The target here is a cupin domain-containing protein from Eubacteriales, a compact fold built largely of β-strands. The binder is a nanobody, a single antibody domain that reaches its target mostly through three loops, CDR1, CDR2 and CDR3. Everything reported below, structures and outcomes alike, is a computed prediction of how binding changed; nothing was measured. Residues are numbered straight along each chain as shown, not by an antibody scheme.

Target sequence: MTHKVNHFKDSTAVAFEEPKRTSFVQLTTKDGVPFGCGGCEIPPHCSNQNHVHDADEIIHVTEGELEFVFPSGTEVLGPRDVIYIPAGEWHQIFNRTDKPAYHTYVFSDPACTDLIIARYNQDK

Starting nanobody sequence: QVQLQESGGGLVQAGGSLRLSCAASGNTSSINYMGWYRQAPGKEREFVAGIGDDITGYADSVKGRFTISRDNAKNTVYLQMNSLKPEDTAVYYCAAVEENDPTPYWGQGTQVTVSS

Structure prediction before any mutation:
Amino acid sequence: MTHKVNHFKDSTAVAFEEPKRTSFVQLTTKDGVPFGCGGCEIPPHCSNQNHVHDADEIIHVTEGELEFVFPSGTEVLGPRDVIYIPAGEWHQIFNRTDKPAYHTYVFSDPACTDLIIARYNQDK
Amino acid sequence: QVQLQESGGGLVQAGGSLRLSCAASGNTSSINYMGWYRQAPGKEREFVAGIGDDITGYADSVKGRFTISRDNAKNTVYLQMNSLKPEDTAVYYCAAVEENDPTPYWGQGTQVTVSS
Repeated sequence: MTHKVNHFKDSTAVAFEEPKRTSFVQLTTKDGVPFGCGGCEIPPHCSNQNHVHDADEIIHVTEGELEFVFPSGTEVLGPRDVIYIPAGEWHQIFNRTDKPAYHTYVFSDPACTDLIIARYNQDK
Repeated sequence: QVQLQESGGGLVQAGGSLRLSCAASGNTSSINYMGWYRQAPGKEREFVAGIGDDITGYADSVKGRFTISRDNAKNTVYLQMNSLKPEDTAVYYCAAVEENDPTPYWGQGTQVTVSS
């Protein structure tokens, strides 16, 4: 077993319309690694549609400013900030600014990134 | 216009069990998530367990000891708490979230006290 690479230009781009955002899926179960990985671009004044994941998640904000909303309160993150979200905790991510924002995501179960692609294919 | 009412709290010895209930009433048709948070004195409210659609999840500190479940016919969520520890002592709050509104509803809380 050796290291695995996905260059961003080879990512699988998945553009959702409601809410409007684009996920760039990079590592999935077919890569044989124990994590799912990618990133998401959220346009100005858009959000993801999110609720819960059945895996733990680490998110690194790399561009812009994003508001992470939980039942217990909110956290505003900018470039170089990181957040951990446990499996089962409801959250939603909002871009309240006039500029696009980008964050990475790492799931503790690569099946979560498989599901991103599967949902996009169902909508076609 | 959703009201949440917790019940089942109390005093229990370490190693014991309690079952919390949270009944939702009012206009409940758009609720798609319910969960439990807890707050110990001088600490922030922390996530315990959540249930939405097909997904359940737990904070690491309670995995294997606590089980969340739901009775949709009664609009009620339960938290079975086994192998209780003194550090589980807190006020336990029920939360509910509607599909398109990130603002949660909260119950009034129920006290759980675990003595050594």

In its modelled pose, the starting design sat on a patch made of target loops and strand edges. Tyr33 in CDR1 lay against the target's Val52 and Trp90, and its side chain hydrogen-bonded to the backbone of Gly88. Ile55 in CDR2 rested on Val52, His53 and Asp54. From CDR3, Val97 and Pro102 both touched Trp90, while Pro104 met Pro71. The framework helped too: Tyr37 contacted Pro71, Ser72 and Glu89, with a hydrogen bond to Glu89, Phe47 covered Pro86, Gly88 and Glu89, and Trp106 touched Pro71. One awkward spot was the binder's Asp60, which sat near the target's Asp56, negative facing negative. Each design below changed one binder residue of the running best, which at first was this starting design.

The first design carried I55Y, in CDR2. My read on it: probably a large loss in predicted affinity. Ile55 had filled a spot beside the target's Val52, His53 and Asp54. With tyrosine there, the model could not settle on a trustworthy placement, so there were no new contacts to compare. The larger, more polar ring may simply not have suited a place that held a compact greasy side chain. The starting design remained the running best.

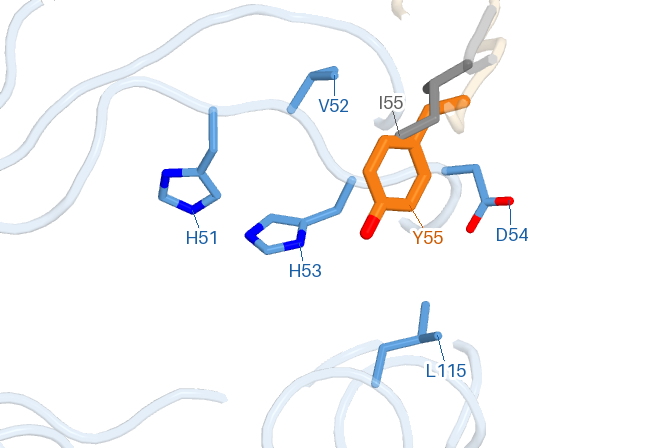
I55Y in close-up, with the old side chain in gray, the new one in orange and target residues His51, Val52, His53, Asp54 and Leu115 in blue. These views use one predicted model apiece and draw its polar contacts as dashes; some don't hold up in repeat predictions, and the text doesn't count them.

Next came P102T, in CDR3. With the running best as the baseline, this replacement was predicted to keep affinity for the target about where it was. Pro102 had touched the target's Trp90; Thr102 leaned on Phe94 instead. One aromatic contact was exchanged for another, which may be why little changed. The replacement was not carried forward.

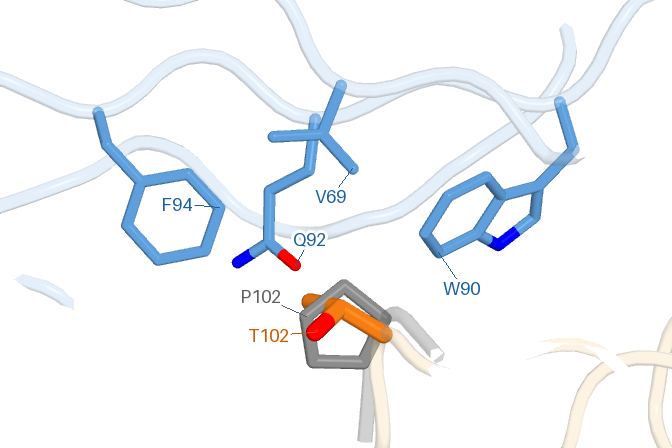
P102T in close-up, with target residues Val69, Trp90, Gln92 and Phe94.

The third design was G57E, in CDR2, binder against the target: a large predicted regression from the running best. Gly57 had made only slight contact with the target's Ala87 and Gly88. Glutamate brought a long, charged side chain to a position that had none, and the prediction no longer gave a dependable pose. A lack of room is a plausible reason, though not one the model could show. Gly57 stayed.

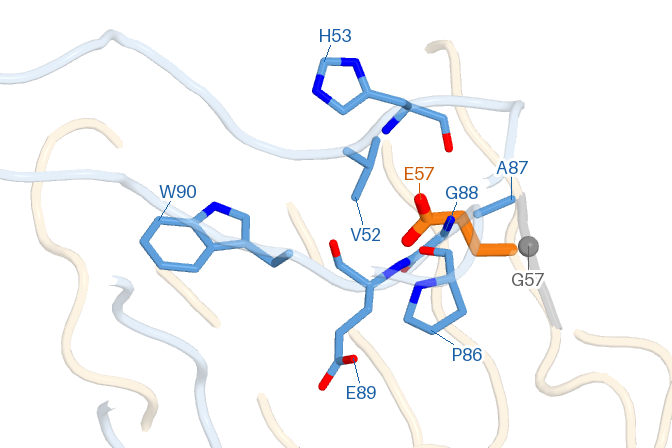
G57E in close-up, laid onto the earlier design's pose, with target residues Val52, His53, Ala87, Gly88 and Trp90 among those drawn.

The fourth design returned to CDR2 with I55W. Predicted affinity following this replacement, with the running best as reference, decreased sharply. Ile55's contacts with the target's Val52, His53 and Asp54 again gave way to a pose too uncertain to read. Like tyrosine, tryptophan is much bulkier than isoleucine, and size may be what the two had in common. Ile55 was kept.

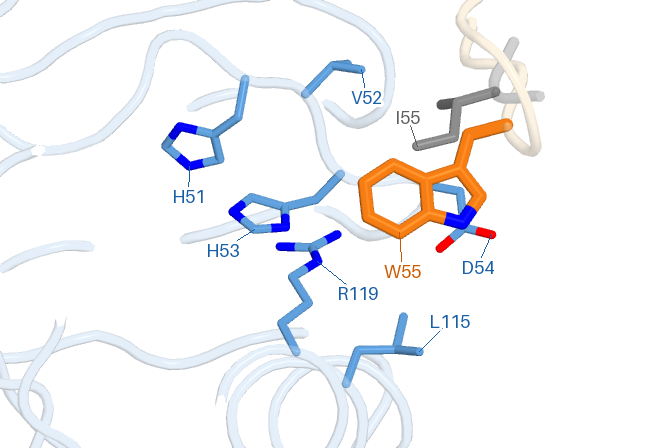
I55W in close-up, with target residues His51, Val52, His53, Asp54, Leu115 and Arg119.

P104I followed, in CDR3. On this prediction, it would make binding no different. Pro104 had rested against the target's Pro71, and Ile104 did the same. Trading one modest nonpolar side chain for another probably left the local chemistry much as it was. The running best still did not change.

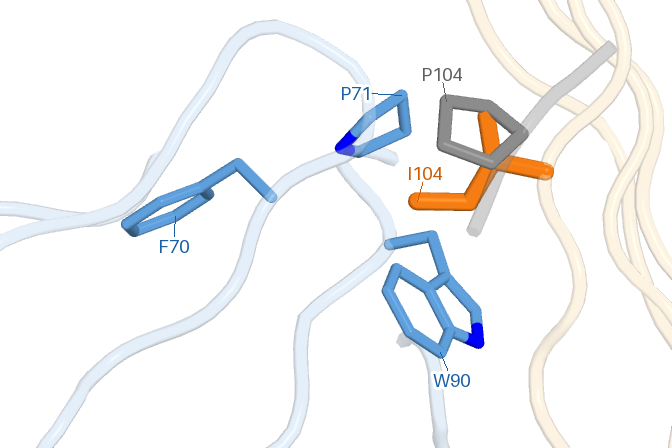
P104I in close-up, with target residues Phe70, Pro71 and Trp90.

The sixth design, P102W, put a large aromatic ring in CDR3. My read: probably a loss in predicted affinity. Trp102 kept the contact with the target's Trp90 and added Asn50, Val69 and His91, so on contacts alone it looked richer than Pro102. The contacts therefore don't explain the result. The proline stayed.

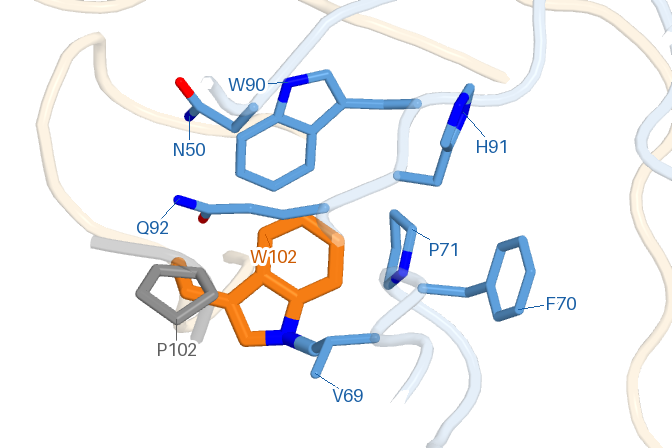
P102W in close-up, with target residues Asn50, Val69, Trp90 and His91 among those drawn.

I51L was a subtle swap in CDR2, between two greasy side chains of the same size. With the running best as the baseline, it was predicted to raise affinity for the target. Neither Ile51 nor Leu51 had a steady contact with the target, so the interface offers no direct explanation; any effect would have to be indirect, perhaps through the loop. I51L was carried forward, and the design holding it became the running best.

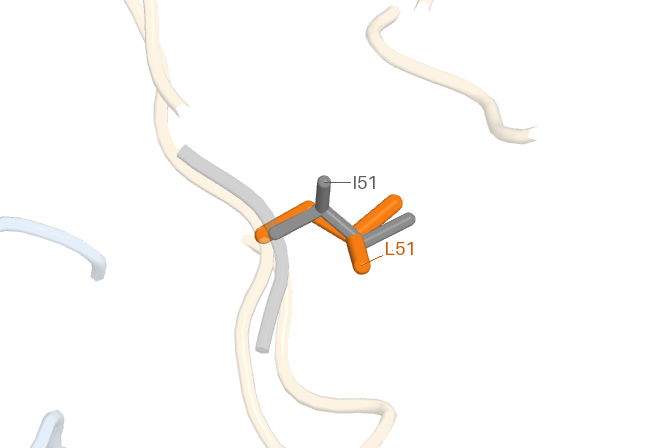
I51L in close-up, with no target residue near enough to be drawn.

The eighth design was P102E, in CDR3, binder against the target: a predicted regression from the running best. In the new running best, Pro102 touched both Trp90 and Phe94 of the target. Glu102 kept Phe94, lost Trp90 and formed a salt bridge with the target's Arg96. That charge pairing evidently did not make up for the change; placing a negative charge beside aromatic rings may have carried a cost. Pro102 remained.

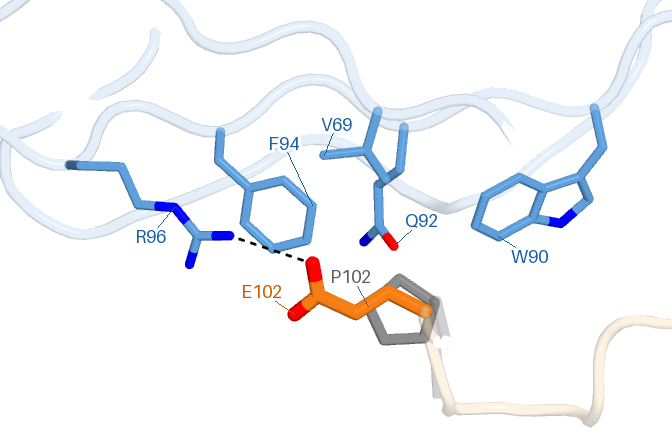
P102E in close-up, with target residues Val69, Trp90, Gln92, Phe94 and Arg96.

V97F changed the CDR3 residue that lay against the target's Trp90. Predicted affinity following it, with the running best as reference, decreased by a large margin. Phenylalanine might have been expected to pair well with a tryptophan, but the modelled complex lost its reliable pose. The ring may have been too big for the space valine had filled. Val97 was retained.

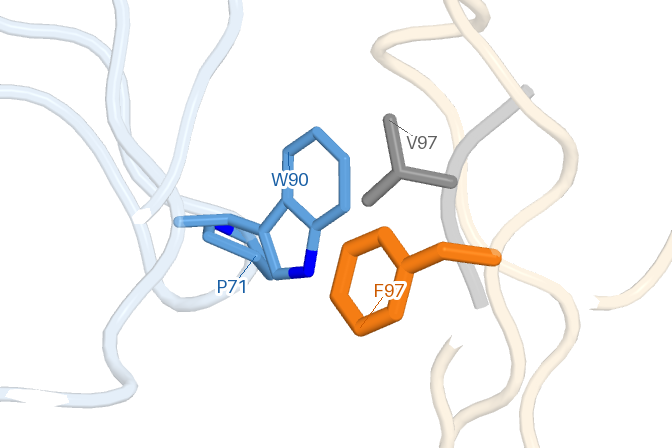
V97F in close-up, with target residues Pro71 and Trp90.

The tenth design was Y33W, in CDR1. On this prediction, it would make binding stronger. Tyr33 had touched Val52 and Trp90 of the target and hydrogen-bonded through its side chain to the backbone of Gly88. Trp33 kept all of that and also reached Pro71. A broader aromatic surface that still offered a polar group plausibly accounts for the gain. Y33W joined I51L in the running best.

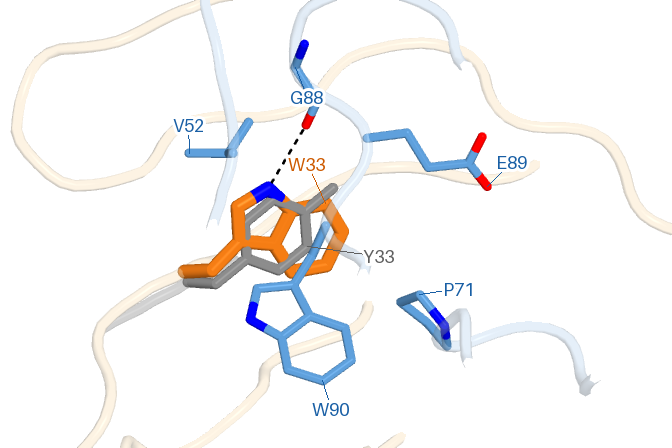
Y33W in close-up, with target residues Val52, Pro71, Gly88, Glu89 and Trp90.

E98Q removed a negative charge from CDR3. My read: probably no real difference in predicted affinity. Glu98 had only brushed the target's Asn50, and Gln98 held no lasting contact at all. With so little at stake there, a flat result makes sense. Glu98 stayed.

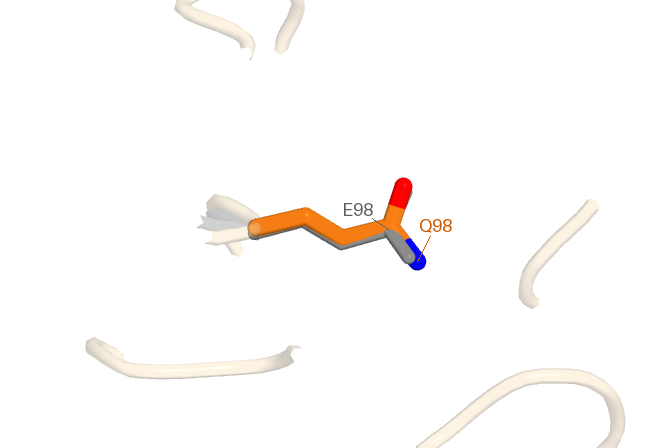
E98Q in close-up, with no target residue near enough to be drawn.

P104R placed a long, positively charged side chain in CDR3. With the running best as the baseline, it was predicted to lower affinity for the target greatly. Pro104's contact with the target's Pro71 was replaced by a pose that could not be trusted. A charge probably sits poorly in these largely nonpolar surroundings. The arginine was dropped.

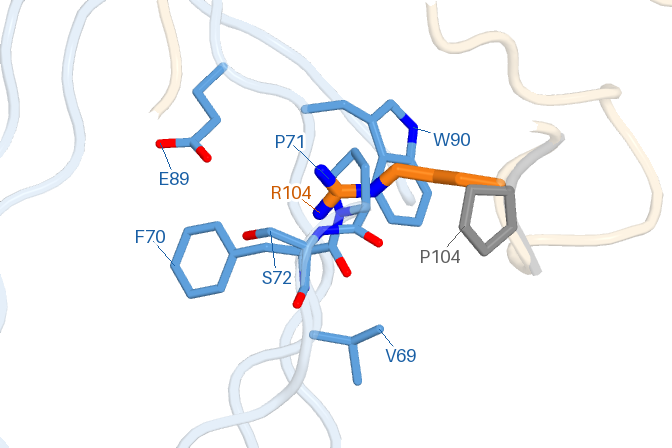
P104R in close-up, laid onto the earlier design's pose, with target residues Val69, Phe70, Pro71 and Trp90 among those drawn.

The next design was G57S, in CDR2, binder against the target: another large predicted regression from the running best. Gly57's light touch on Ala87 and Gly88 was again followed by an unreliable pose. Serine is small and uncharged, so charge cannot be the whole story here; glycine's lack of a side chain may itself matter. Gly57 was kept.

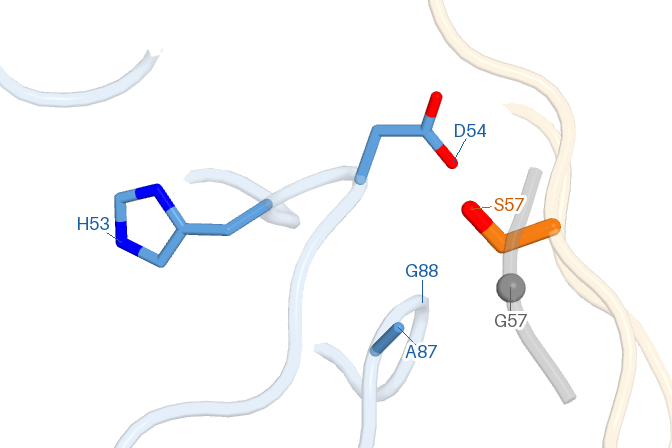
G57S in close-up, with target residues His53, Asp54, Ala87 and Gly88.

N32T lay in CDR1, beside the important residue 33. Predicted affinity following it, with the running best as reference, was maintained. Asn32 had grazed the target's Asn50 and Trp90, while Thr32 had no steady contact. Little was lost, which fits the result. Asn32 stayed.

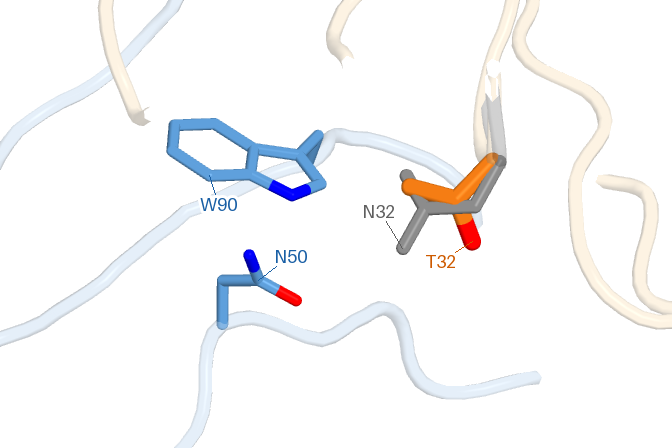
N32T in close-up, with target residues Asn50 and Trp90.

P104F brought an aromatic ring to CDR3. On this prediction, it would make binding stronger. Where Pro104 had met only the target's Pro71, Phe104 also reached Val69, Phe70 and Trp90. Ile55 lost its contact with His53, but the wider nonpolar contact probably outweighed that. P104F was carried forward with I51L and Y33W.

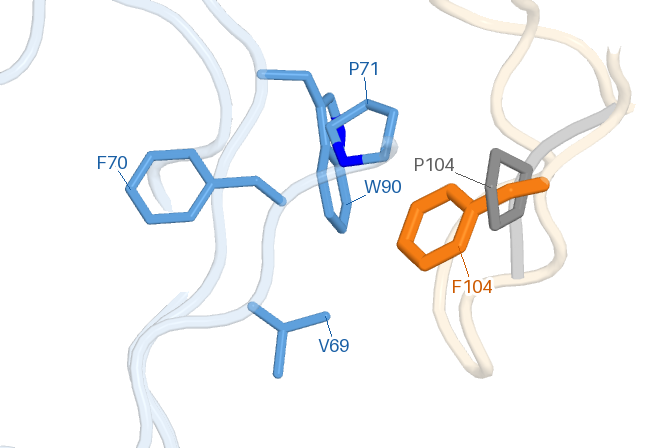
P104F in close-up, with target residues Val69, Phe70, Pro71 and Trp90.

The last design was G50T, in CDR2. My read: probably a large loss in predicted affinity. Gly50 had lightly met the target's Gly88; Thr50 touched it more fully and hydrogen-bonded through its side chain to its backbone. Elsewhere, though, Trp33 lost its own hydrogen bond to Gly88, Tyr58 lost a backbone pairing with Ala87, and Lys63 lost a salt bridge with Asp56, while Asp60 again sat near Asp56. The added side chain may have shifted the binder, costing more than it gained. Gly50 was kept.

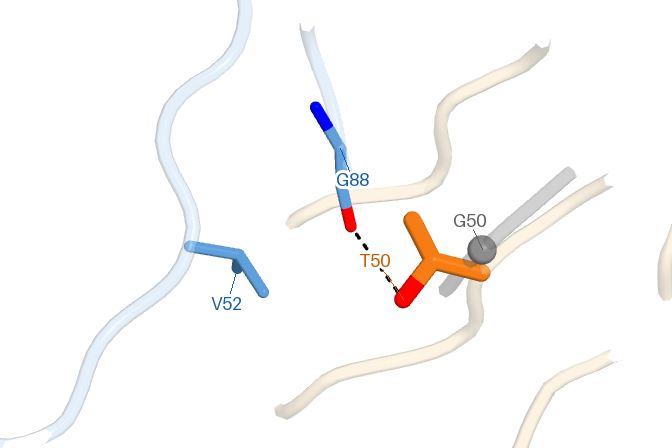
G50T in close-up, with target residues Val52 and Gly88.

The best design overall was therefore the one carrying I51L, Y33W and P104F, predicted to bind far better than the starting design.

Final nanobody sequence: QVQLQESGGGLVQAGGSLRLSCAASGNTSSINWMGWYRQAPGKEREFVAGLGDDITGYADSVKGRFTISRDNAKNTVYLQMNSLKPEDTAVYYCAAVEENDPTFYWGQGTQVTVSS

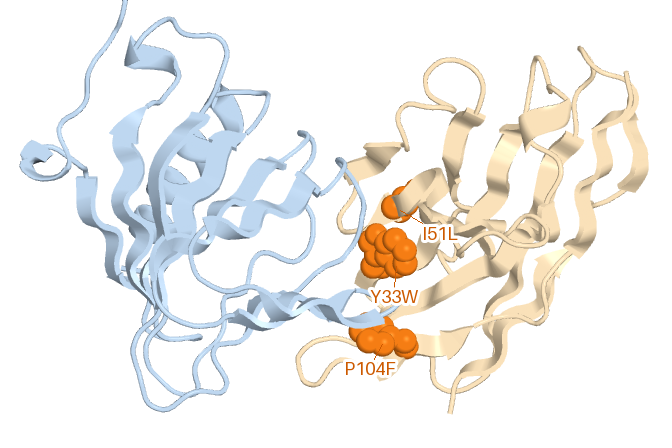
The whole final complex, with the target in pale blue, the binder in pale orange and the side chains that differ from the start as orange spheres.

What the predictions favor against this target is a broad, mostly nonpolar surface centered on its Trp90 and Pro71. Position 33 wants a large aromatic side chain that can also hydrogen-bond to the backbone of Gly88; tryptophan was favored over tyrosine. Position 104 wants a nonpolar one: proline and isoleucine came out level, phenylalanine did better, and arginine is to be avoided.

Bulk did not help everywhere. Position 55 favors isoleucine over tyrosine or tryptophan beside Val52, and position 97 favors valine over phenylalanine against Trp90. At position 102, proline or threonine served equally well, while tryptophan and glutamate are best avoided, even though both made plausible contacts. Glycine looks worth keeping at 50 and 57, where every side chain tried was predicted to be costly.

Leucine at 51 was favored for reasons the contacts don't reveal, and positions 32 and 98 seemed tolerant of the single change tried at each. Tyr37, Phe47 and Trp106, along with the salt bridge from Lys63 to the target's Asp56, also help to carry the final modelled interface. None of them was varied, so keeping them is a sensible default rather than a tested lesson.